Target, a transferase from Clostridia: MKNRFSRAFGRALYALASHFPCSGAKIRIGQREFRAFCARRILTFCGRHVNIERGARFASDISLGDGSSLGVRAYVEEGASIGRDVMMGADCAVFTRNHVFDRTDIPICAQGESPCLPVRIGNDVWIGARVTILPGAVIGDGAVIGAGSVVHGEIPPMSVAAGNPCRVIRMRGDGEGLL

Starting minibinder: SEKEVKKELMDVVSNLVEIVEKQGEDSFSEEAQEVMFKISEAIFAYVKSDDLEYKEFLVRELKRLQKKLEALQ

Co-folded model of the target and the binder:
């Protein structure tokens, strides 16, 4: 578990660093290294060589494996687990809770939220830009998710999937390009 | 100028990052931890402010806190 002051320092530095421009002007630490330093202090489980892009917002209890990235302006809610070597495009969102709407006699906003429905993203996954991942989703190792997809349920390992709802198009290794 | 203040801020931040990485958070005394919380508060205040004079003050405060942290090593 991270020390509370370490997390506070990481959050303070991230507030500064999350708005740094993408341009490649070098500083002593470098923008990418600096945001990674922040993430290692904020996250309970953070791998080495992670890349946190400008504007990413994430809960402190998510896990992010070695070599993985959060894309520009990514939004990742509590309870998400992201494995090793994940590439994530810009503007992706990972949600882990739903509003409750079972009752029809009171407004939805008065019914609260579900418990956390964890999301699991495996290893060696490529998530295209603007992908929305819904509560409880599982993306298997080696999957490729097409840009703009809405992922609900399970995406098998090694699959190429896209759409809303996201569906398997083919398996990796058959030689056809996608996206 | 704002450019000079930002440069001074980033120099202090780089030094603080180096201190934390070199020593390791687990070895910080209770007093050093308290200094780190004050450092964090000053950085947050800097990020939220549009007042150049206040930003200059916060950078001076961060430099003072860095020196205090170094003395506690």
């Amino acid at each position: 578990m991270k020390n509370r002051f370490s997390r506070a320092f990481g959050r303070a530095l991230y507030a500064l660093a999350s708005h740094f421009p993408c341009s490649g002007a070098k500083i002593r630490i470098g923008q990418r290294e600096f945001r990674a330093f922040c993430a290692r202090r904020i996250l309970t489980f953070c791998g080495r060589h992670v890349n946190i892009e400008r504007g990413a917002r994430f809960a402190s209890d998510i896990s992010l494996g070695d070599g993985s990235s959060l894309g520009v302006r990514a939004y990742v809610e509590e309870g998400a687990s992201i494995g090793r070597d994940v590439m994530m495009g810009a503007d992706c969102a990972v949600f882990t809770r739903n509003h409750v709407f079972d009752r029809t006699d009171i407004p939805i906003c008065a019914q609260g939220e579900s418990p956390c429905l964890p999301v699991r993203i495996g290893n060696d996954v490529w998530i295209g830009a603007r992908v929305t991942i819904l509560p409880g989703a599982v993306i298997g190792d080696g999957a490729v998710i097409g840009a703009g997809s809405v992922v609900h349920g399970e995406i098998p390992p090694m699959s190429v999937a896209a759409g809303n709802p996201c569906r398997v198009i083919r398996m990796r290794g058959d030689g056809e390009g996608l996206l | 100028s704002e450019k000079e203040v930002k440069k001074e801020l980033m120099d202090v931040v780089s030094n603080l990052v180096e201190i934390v990485e070199k020593q390791g958070e687990d070895s910080f005394s209770e007093e050093a931890q308290e200094v780190m919380f004050k450092i964090s508060e000053a950085i947050f205040a800097y990020v939220k402010s549009d007042d150049l004079e206040y930003k200059e003050f916060l950078v001076r405060e961060l430099k003072r806190l860095q020196k205090k942290l170094e003395a506690l090593q």

All structures and binding outcomes described here were computed, and none was tested by experiment.

## Round 1: D26T and F28Y

Both edits lay in the binder's loop between helices 1 and 2, where D26 grazed target N3 and F28 rested on target F5. The variant was predicted to bind far worse than the starting parent sequence. It could not be placed reliably on the target, so no contacts explained the loss.

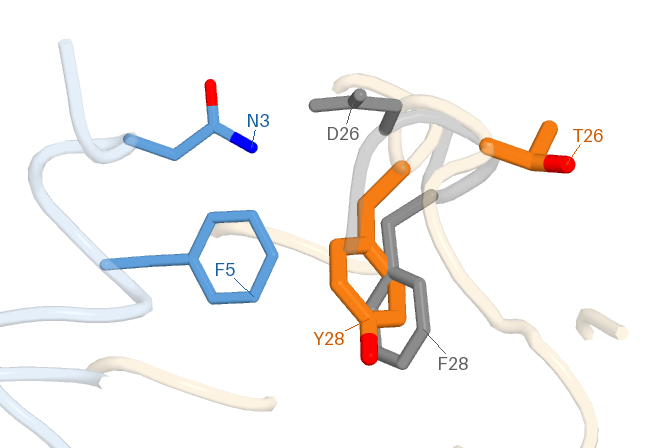
F28Y and D26T overlaid on the earlier pose near target N3 and F5, with old side chains gray, new ones orange and target residues blue. Only one of the repeated predictions is pictured each time, with dashes for its possible hydrogen bonds; the discussion ignores those that don't recur across predictions.

## Round 2: E21T and Q33V

On binder helix 1, E21 had leaned on target F37, while Q33 on helix 2 met target F5. Predicted binding was far worse, with no dependable pose. Shorter, beta-branched residues may have lost reach or weakened the helices.

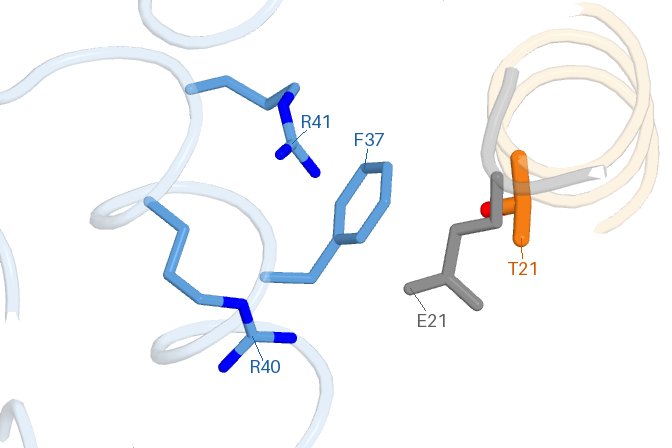
E21T beside target F37, R40 and R41.

## Round 3: V17Q and S40W

Binder V17 had touched target F34 and F37, and binder S40 sat against target A8, hydrogen-bonding to the backbone of F9. This pair was predicted to bind far worse, and its placement was uncertain. A polar group among aromatic rings, or tryptophan so near the target backbone, could each have been responsible.

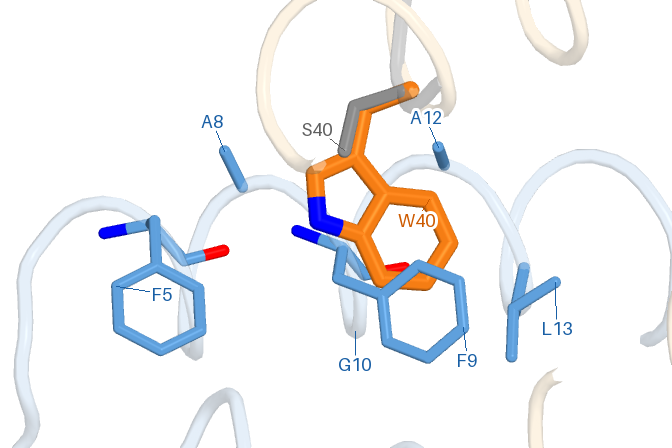
S40W overlaid on the earlier pose, with target A8, F9 and A12.

## Round 4: K6F and E25D

K6, on binder helix 1, had no lasting contact. The loop residue E25 touched target F5 and S6, with a hydrogen bond to S6 and a salt bridge to R41. The variant was predicted to bind better and became the parent sequence.

The new F6 lay against target F20, D25 met target N3 and F5, and binder V17 gained target F9. Phenylalanine plausibly extended the hydrophobic interface while aspartate preserved the loop's charge, although neither edit was tested alone.

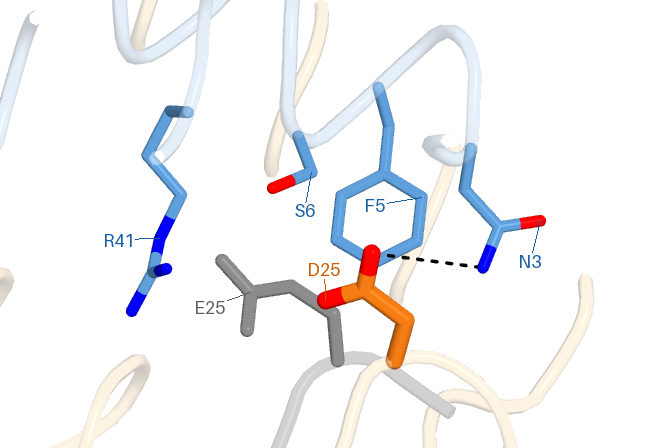
E25D with target N3, F5, S6 and R41.

## Round 5: E21R and D25T

In the new parent sequence, E21 touched target F37 and formed a salt bridge with R40, while D25 contacted target N3 and F5. Replacing both acids gave worse predicted binding.

R21 kept target F37, and T25 hydrogen-bonded to target N3 and touched F5 and S6. Elsewhere, binder M10 lost target F34, and binder V17 and I43 lost target F9. Removing negative charge and adding positive charge near the target's arginines was probably unfavorable.

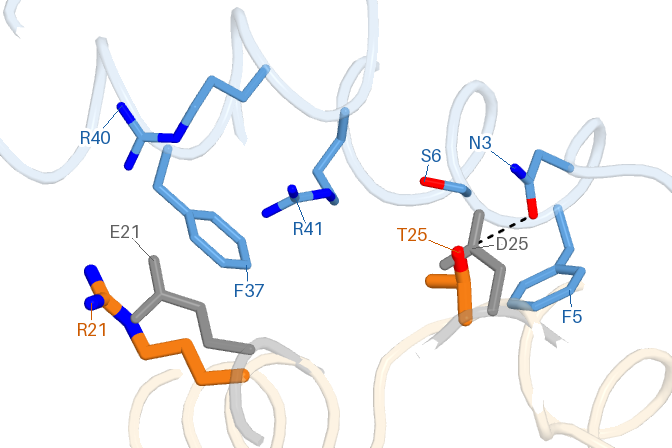
D25T and E21R with target N3, F5, S6, F37, R40 and R41.

## Round 6: D11K and K63E

Neither D11 on binder helix 1 nor K63 on helix 3 had consistently touched the target. With their charges reversed, the design was predicted to bind better, and both edits joined the parent sequence. The new residues also stayed off the interface, so direct contacts did not explain the gain; an effect on the binder's own electrostatics was possible.

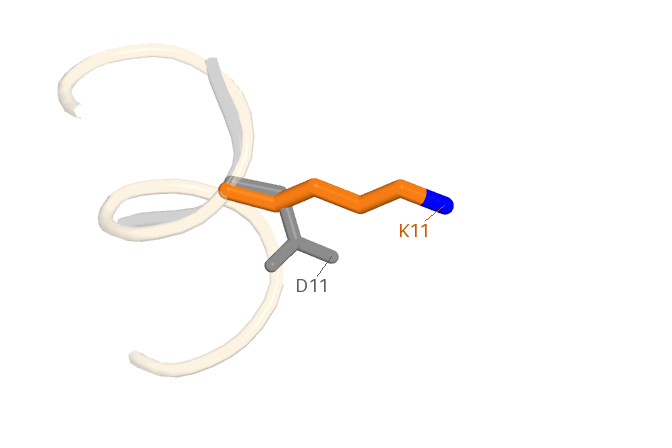
D11K, with no target residue close enough to draw.

## Round 7: D25Y and D26T

In the updated parent sequence's model, D25 touched target N3 and F5, hydrogen-bonded to S6 and paired with R41. Its neighbor D26 only brushed target N3. The edited design was predicted to bind far worse and had no reliable pose. Tyrosine could not have kept the salt bridge and may have crowded the loop, but D26T, shared with round 1, was also suspect.

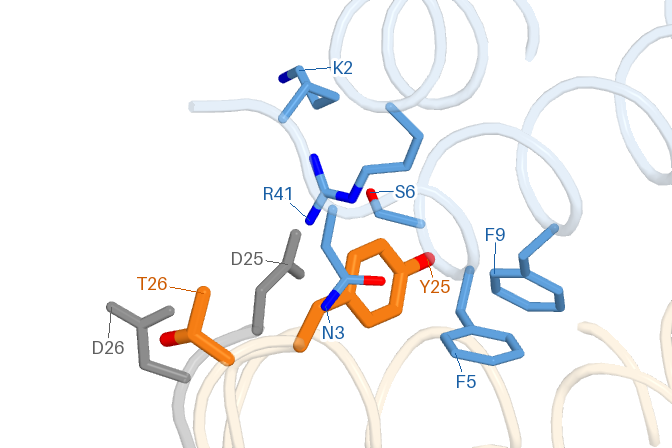
D25Y and D26T near target N3, F5, S6 and R41.

## Round 8: E30K and E53S

Binder E30 on helix 2 and E53 on helix 3 had no persistent target partners. Binding was predicted to be worse. The replacements found no partners either, though binder V17 lost target F9 and F34, and binder I43 gained target L16. The cause was unclear, but a less negative binder might have been a poorer match for this arginine-bearing surface.

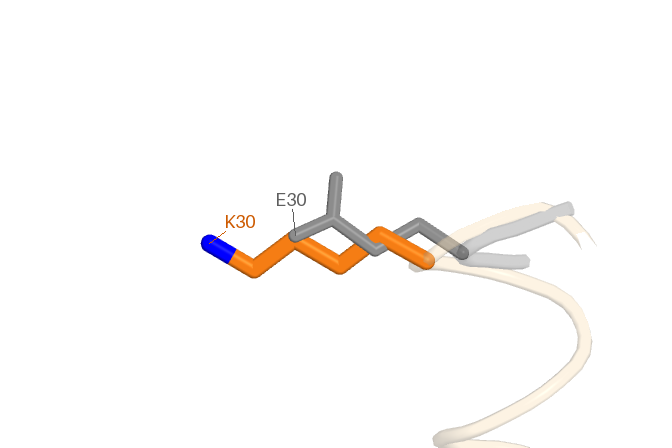
E30K, with no target residue within drawing range.

## Round 9: D26Q and F44D

Binder D26 had skimmed target N3, while F44 on helix 2 covered target R11, A12 and A15. The result was predicted to bind far worse.

Q26 made no stable contact, D44 scarcely reached target A12, and binder I43 picked up target L13. Binder D25 lost target F5 and its hydrogen bond to S6, and binder V17 lost target F9. A short, charged side chain was probably poor cover for the alanine patch, even with an arginine nearby.

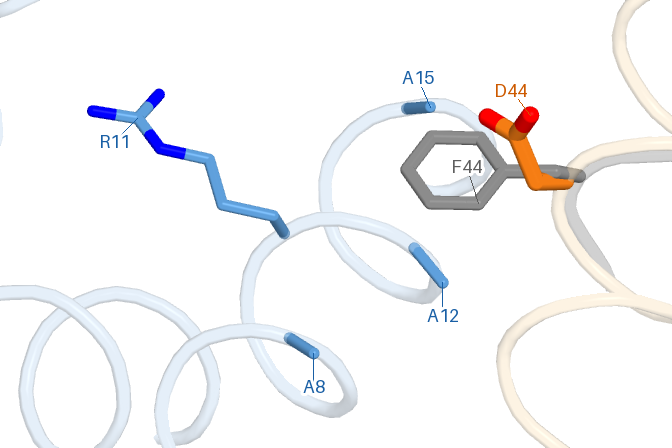
F44D with target A8, R11, A12 and A15.

## Round 10: D26Y and I43F

Aromatic residues replaced binder D26, at the fringe of target N3, and binder I43, which nestled against target F9 and A12. Far worse binding was predicted, without a trustworthy pose. A ring at position 43 may have been too large to fit against the target helix, though the loop edit could also have contributed.

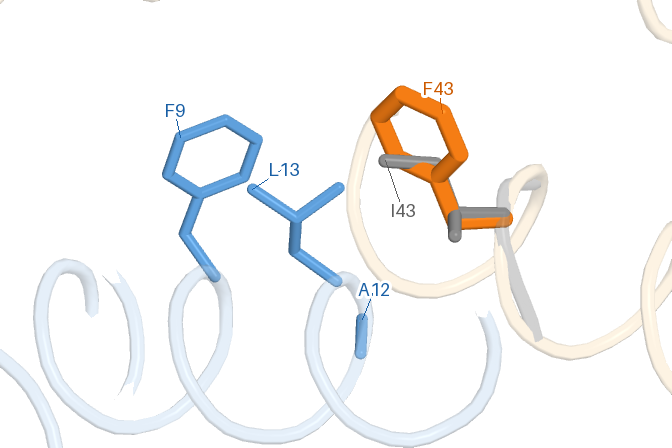
I43F overlaid on the earlier pose, with target F9, A12 and L13.

## Round 11: V20I and F37Y

Binder V20 had contacted target F9 and F37, and the binder's own F37 lay across target R4, F5 and A8. These conservative edits were predicted to make binding far worse, and left the placement unresolved. Either site may have been too snug for extra atoms.

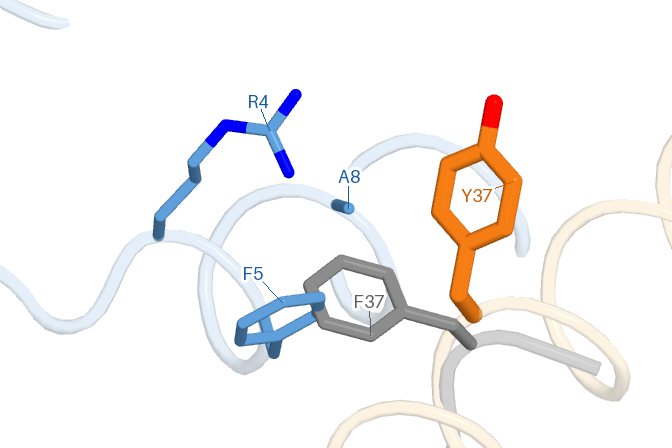
Binder edit F37Y with target R4, F5 and A8.

## Round 12: F37Y and V47F

Binder F37, facing target R4, F5 and A8, was edited again, now alongside V47, which met target A15 and L16. This variant too was predicted to bind far worse, with no credible pose. The recurrence suggested that the tyrosine hydroxyl was poorly accommodated, but added bulk at position 47 could have sufficed.

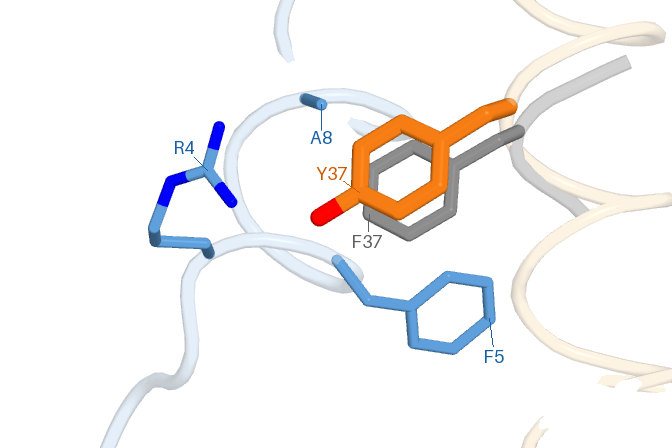
Binder edit F37Y beside target R4, F5 and A8.

## Round 13: I43V and F44K

On binder helix 2, I43 had touched target F9 and A12, and F44 had spanned target R11, A12 and A15. The pair was predicted to bind far worse than the parent sequence.

V43 met target A12 and L13 but not F9, and K44 retained only target A12. Binder V17, D25 and F37 lost target F9, F5 and R4, respectively. Reduced hydrophobic coverage was a likely cause, perhaps compounded by placing lysine near target R11.

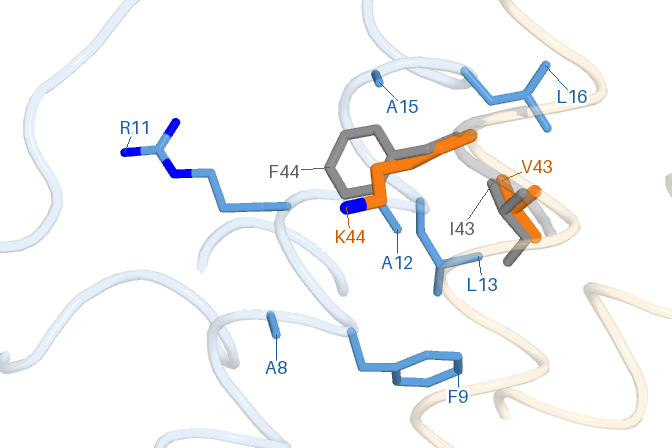
I43V and F44K with target F9, R11, A12, L13 and A15.

## Round 14: D25L and F44M

Binder D25 had made polar bonds to target S6 and R41 while touching N3 and F5, and binder F44 had covered target R11, A12 and A15. Predicted binding came out worse.

L25 touched target F5 and S6 without the polar bonds, and M44 kept target A12 and A15. Binder M10 and V17 lost target F34, and V17 also lost F9. The drop was milder than in rounds 9 and 13, consistent with nonpolar methionine partly replacing the ring, although the accompanying edits differed.

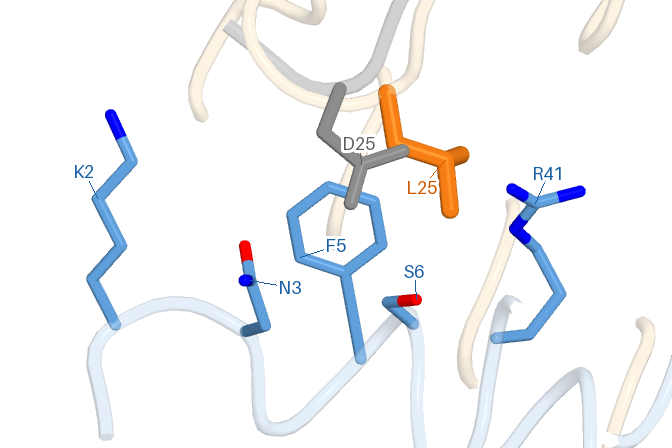
D25L with target N3, F5, S6 and R41.

## Round 15: M10Y and V13R

On binder helix 1, M10 had lain against target F20 and F34, and V13 against target L13 and F34. The design was predicted to bind far worse.

Y10 instead touched target I29 and hydrogen-bonded to its backbone, while R13 kept only target F34. Binder E21 lost its salt bridge to target R40, and binder V17 and D25 lost target F9 and F5, respectively. Larger, more polar residues probably disturbed the fit along this hydrophobic stretch.

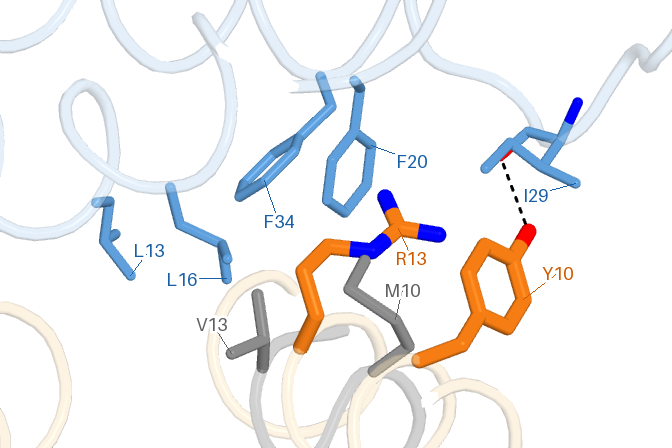
M10Y and V13R with target L13, F20, I29 and F34.

## Round 16: M36I and S40L

Binder M36 had touched target F5 and F9, while binder S40 adjoined target A8 and hydrogen-bonded to the F9 backbone. The prediction was for far worse binding, with no settled pose. As in round 3, enlarging position 40 removed the serine hydroxyl and may have forced the helices apart, though neither round isolated that edit.

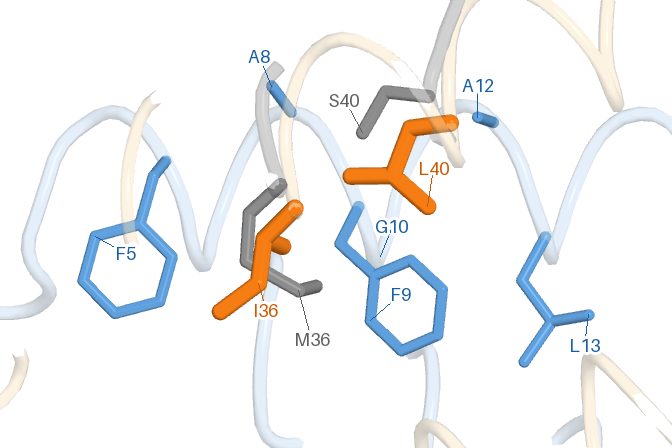
S40L and M36I overlaid on the earlier pose, with target F5, A8, F9 and A12.

## Round 17: F6E and E21P

Binder F6 had contacted target F20 and I29, and binder E21 had touched target F37 and paired with R40. The variant was predicted to bind worse. It adopted a different pose, with E6 against target F9 and P21 just reaching target H19. Losing the aromatic contact and salt bridge, or distorting helix 1 with proline, may have disfavored the original arrangement.

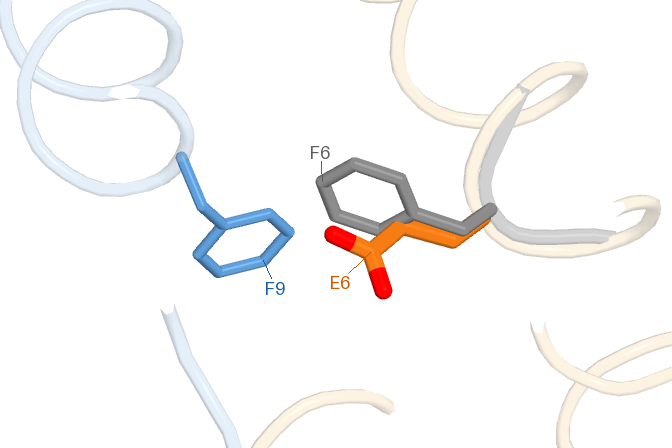
F6E near target F9, with the old binder overlaid on the new pose.

## The best design and its lessons

The best design came from round 6, carried K6F, D11K, E25D and K63E, and was predicted to bind far better than the start.

Final sequence: SEKEVFKELMKVVSNLVEIVEKQGDDSFSEEAQEVMFKISEAIFAYVKSDDLEYKEFLVRELERLQKKLEALQ

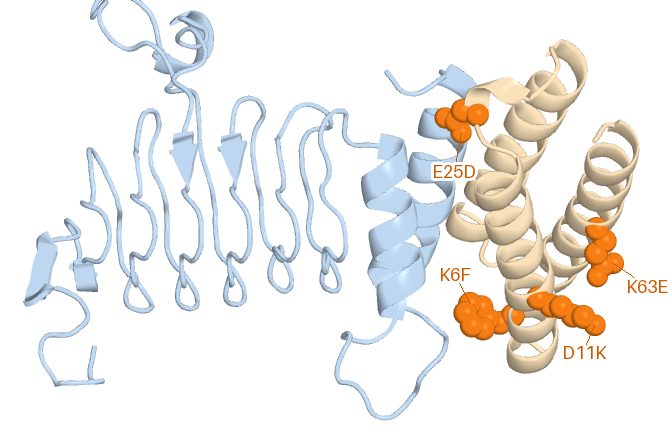
The final complex, with the target pale blue, the binder pale orange and side chains that differ from the start as orange spheres.

The predictions favored a closely fitted hydrophobic face across binder helices 1 and 2. On helix 1, this meant an aromatic F6 against target F20 and I29, followed by aliphatic side chains at 9, 10, 13, 16, 17 and 20 over the target's leucines and phenylalanines. Binder F28, Q33, M36 and F37 gathered around target F5, and binder I39 and I43 met target F9. Against the target's alanines, the preferred binder residues were a small, hydrogen-bonding serine at 40, phenylalanine at 44 and a compact valine at 47. Acids at binder 21 and 25 complemented target R40 and R41.

Because edits always came in pairs, these preferences remained inferences. The predictions argued against charged or polar replacements at binder 13, 17 and 44, extra bulk at 20, 40, 43 and 47, tyrosine at 28 or 37, and removing the acids that faced the target's arginines.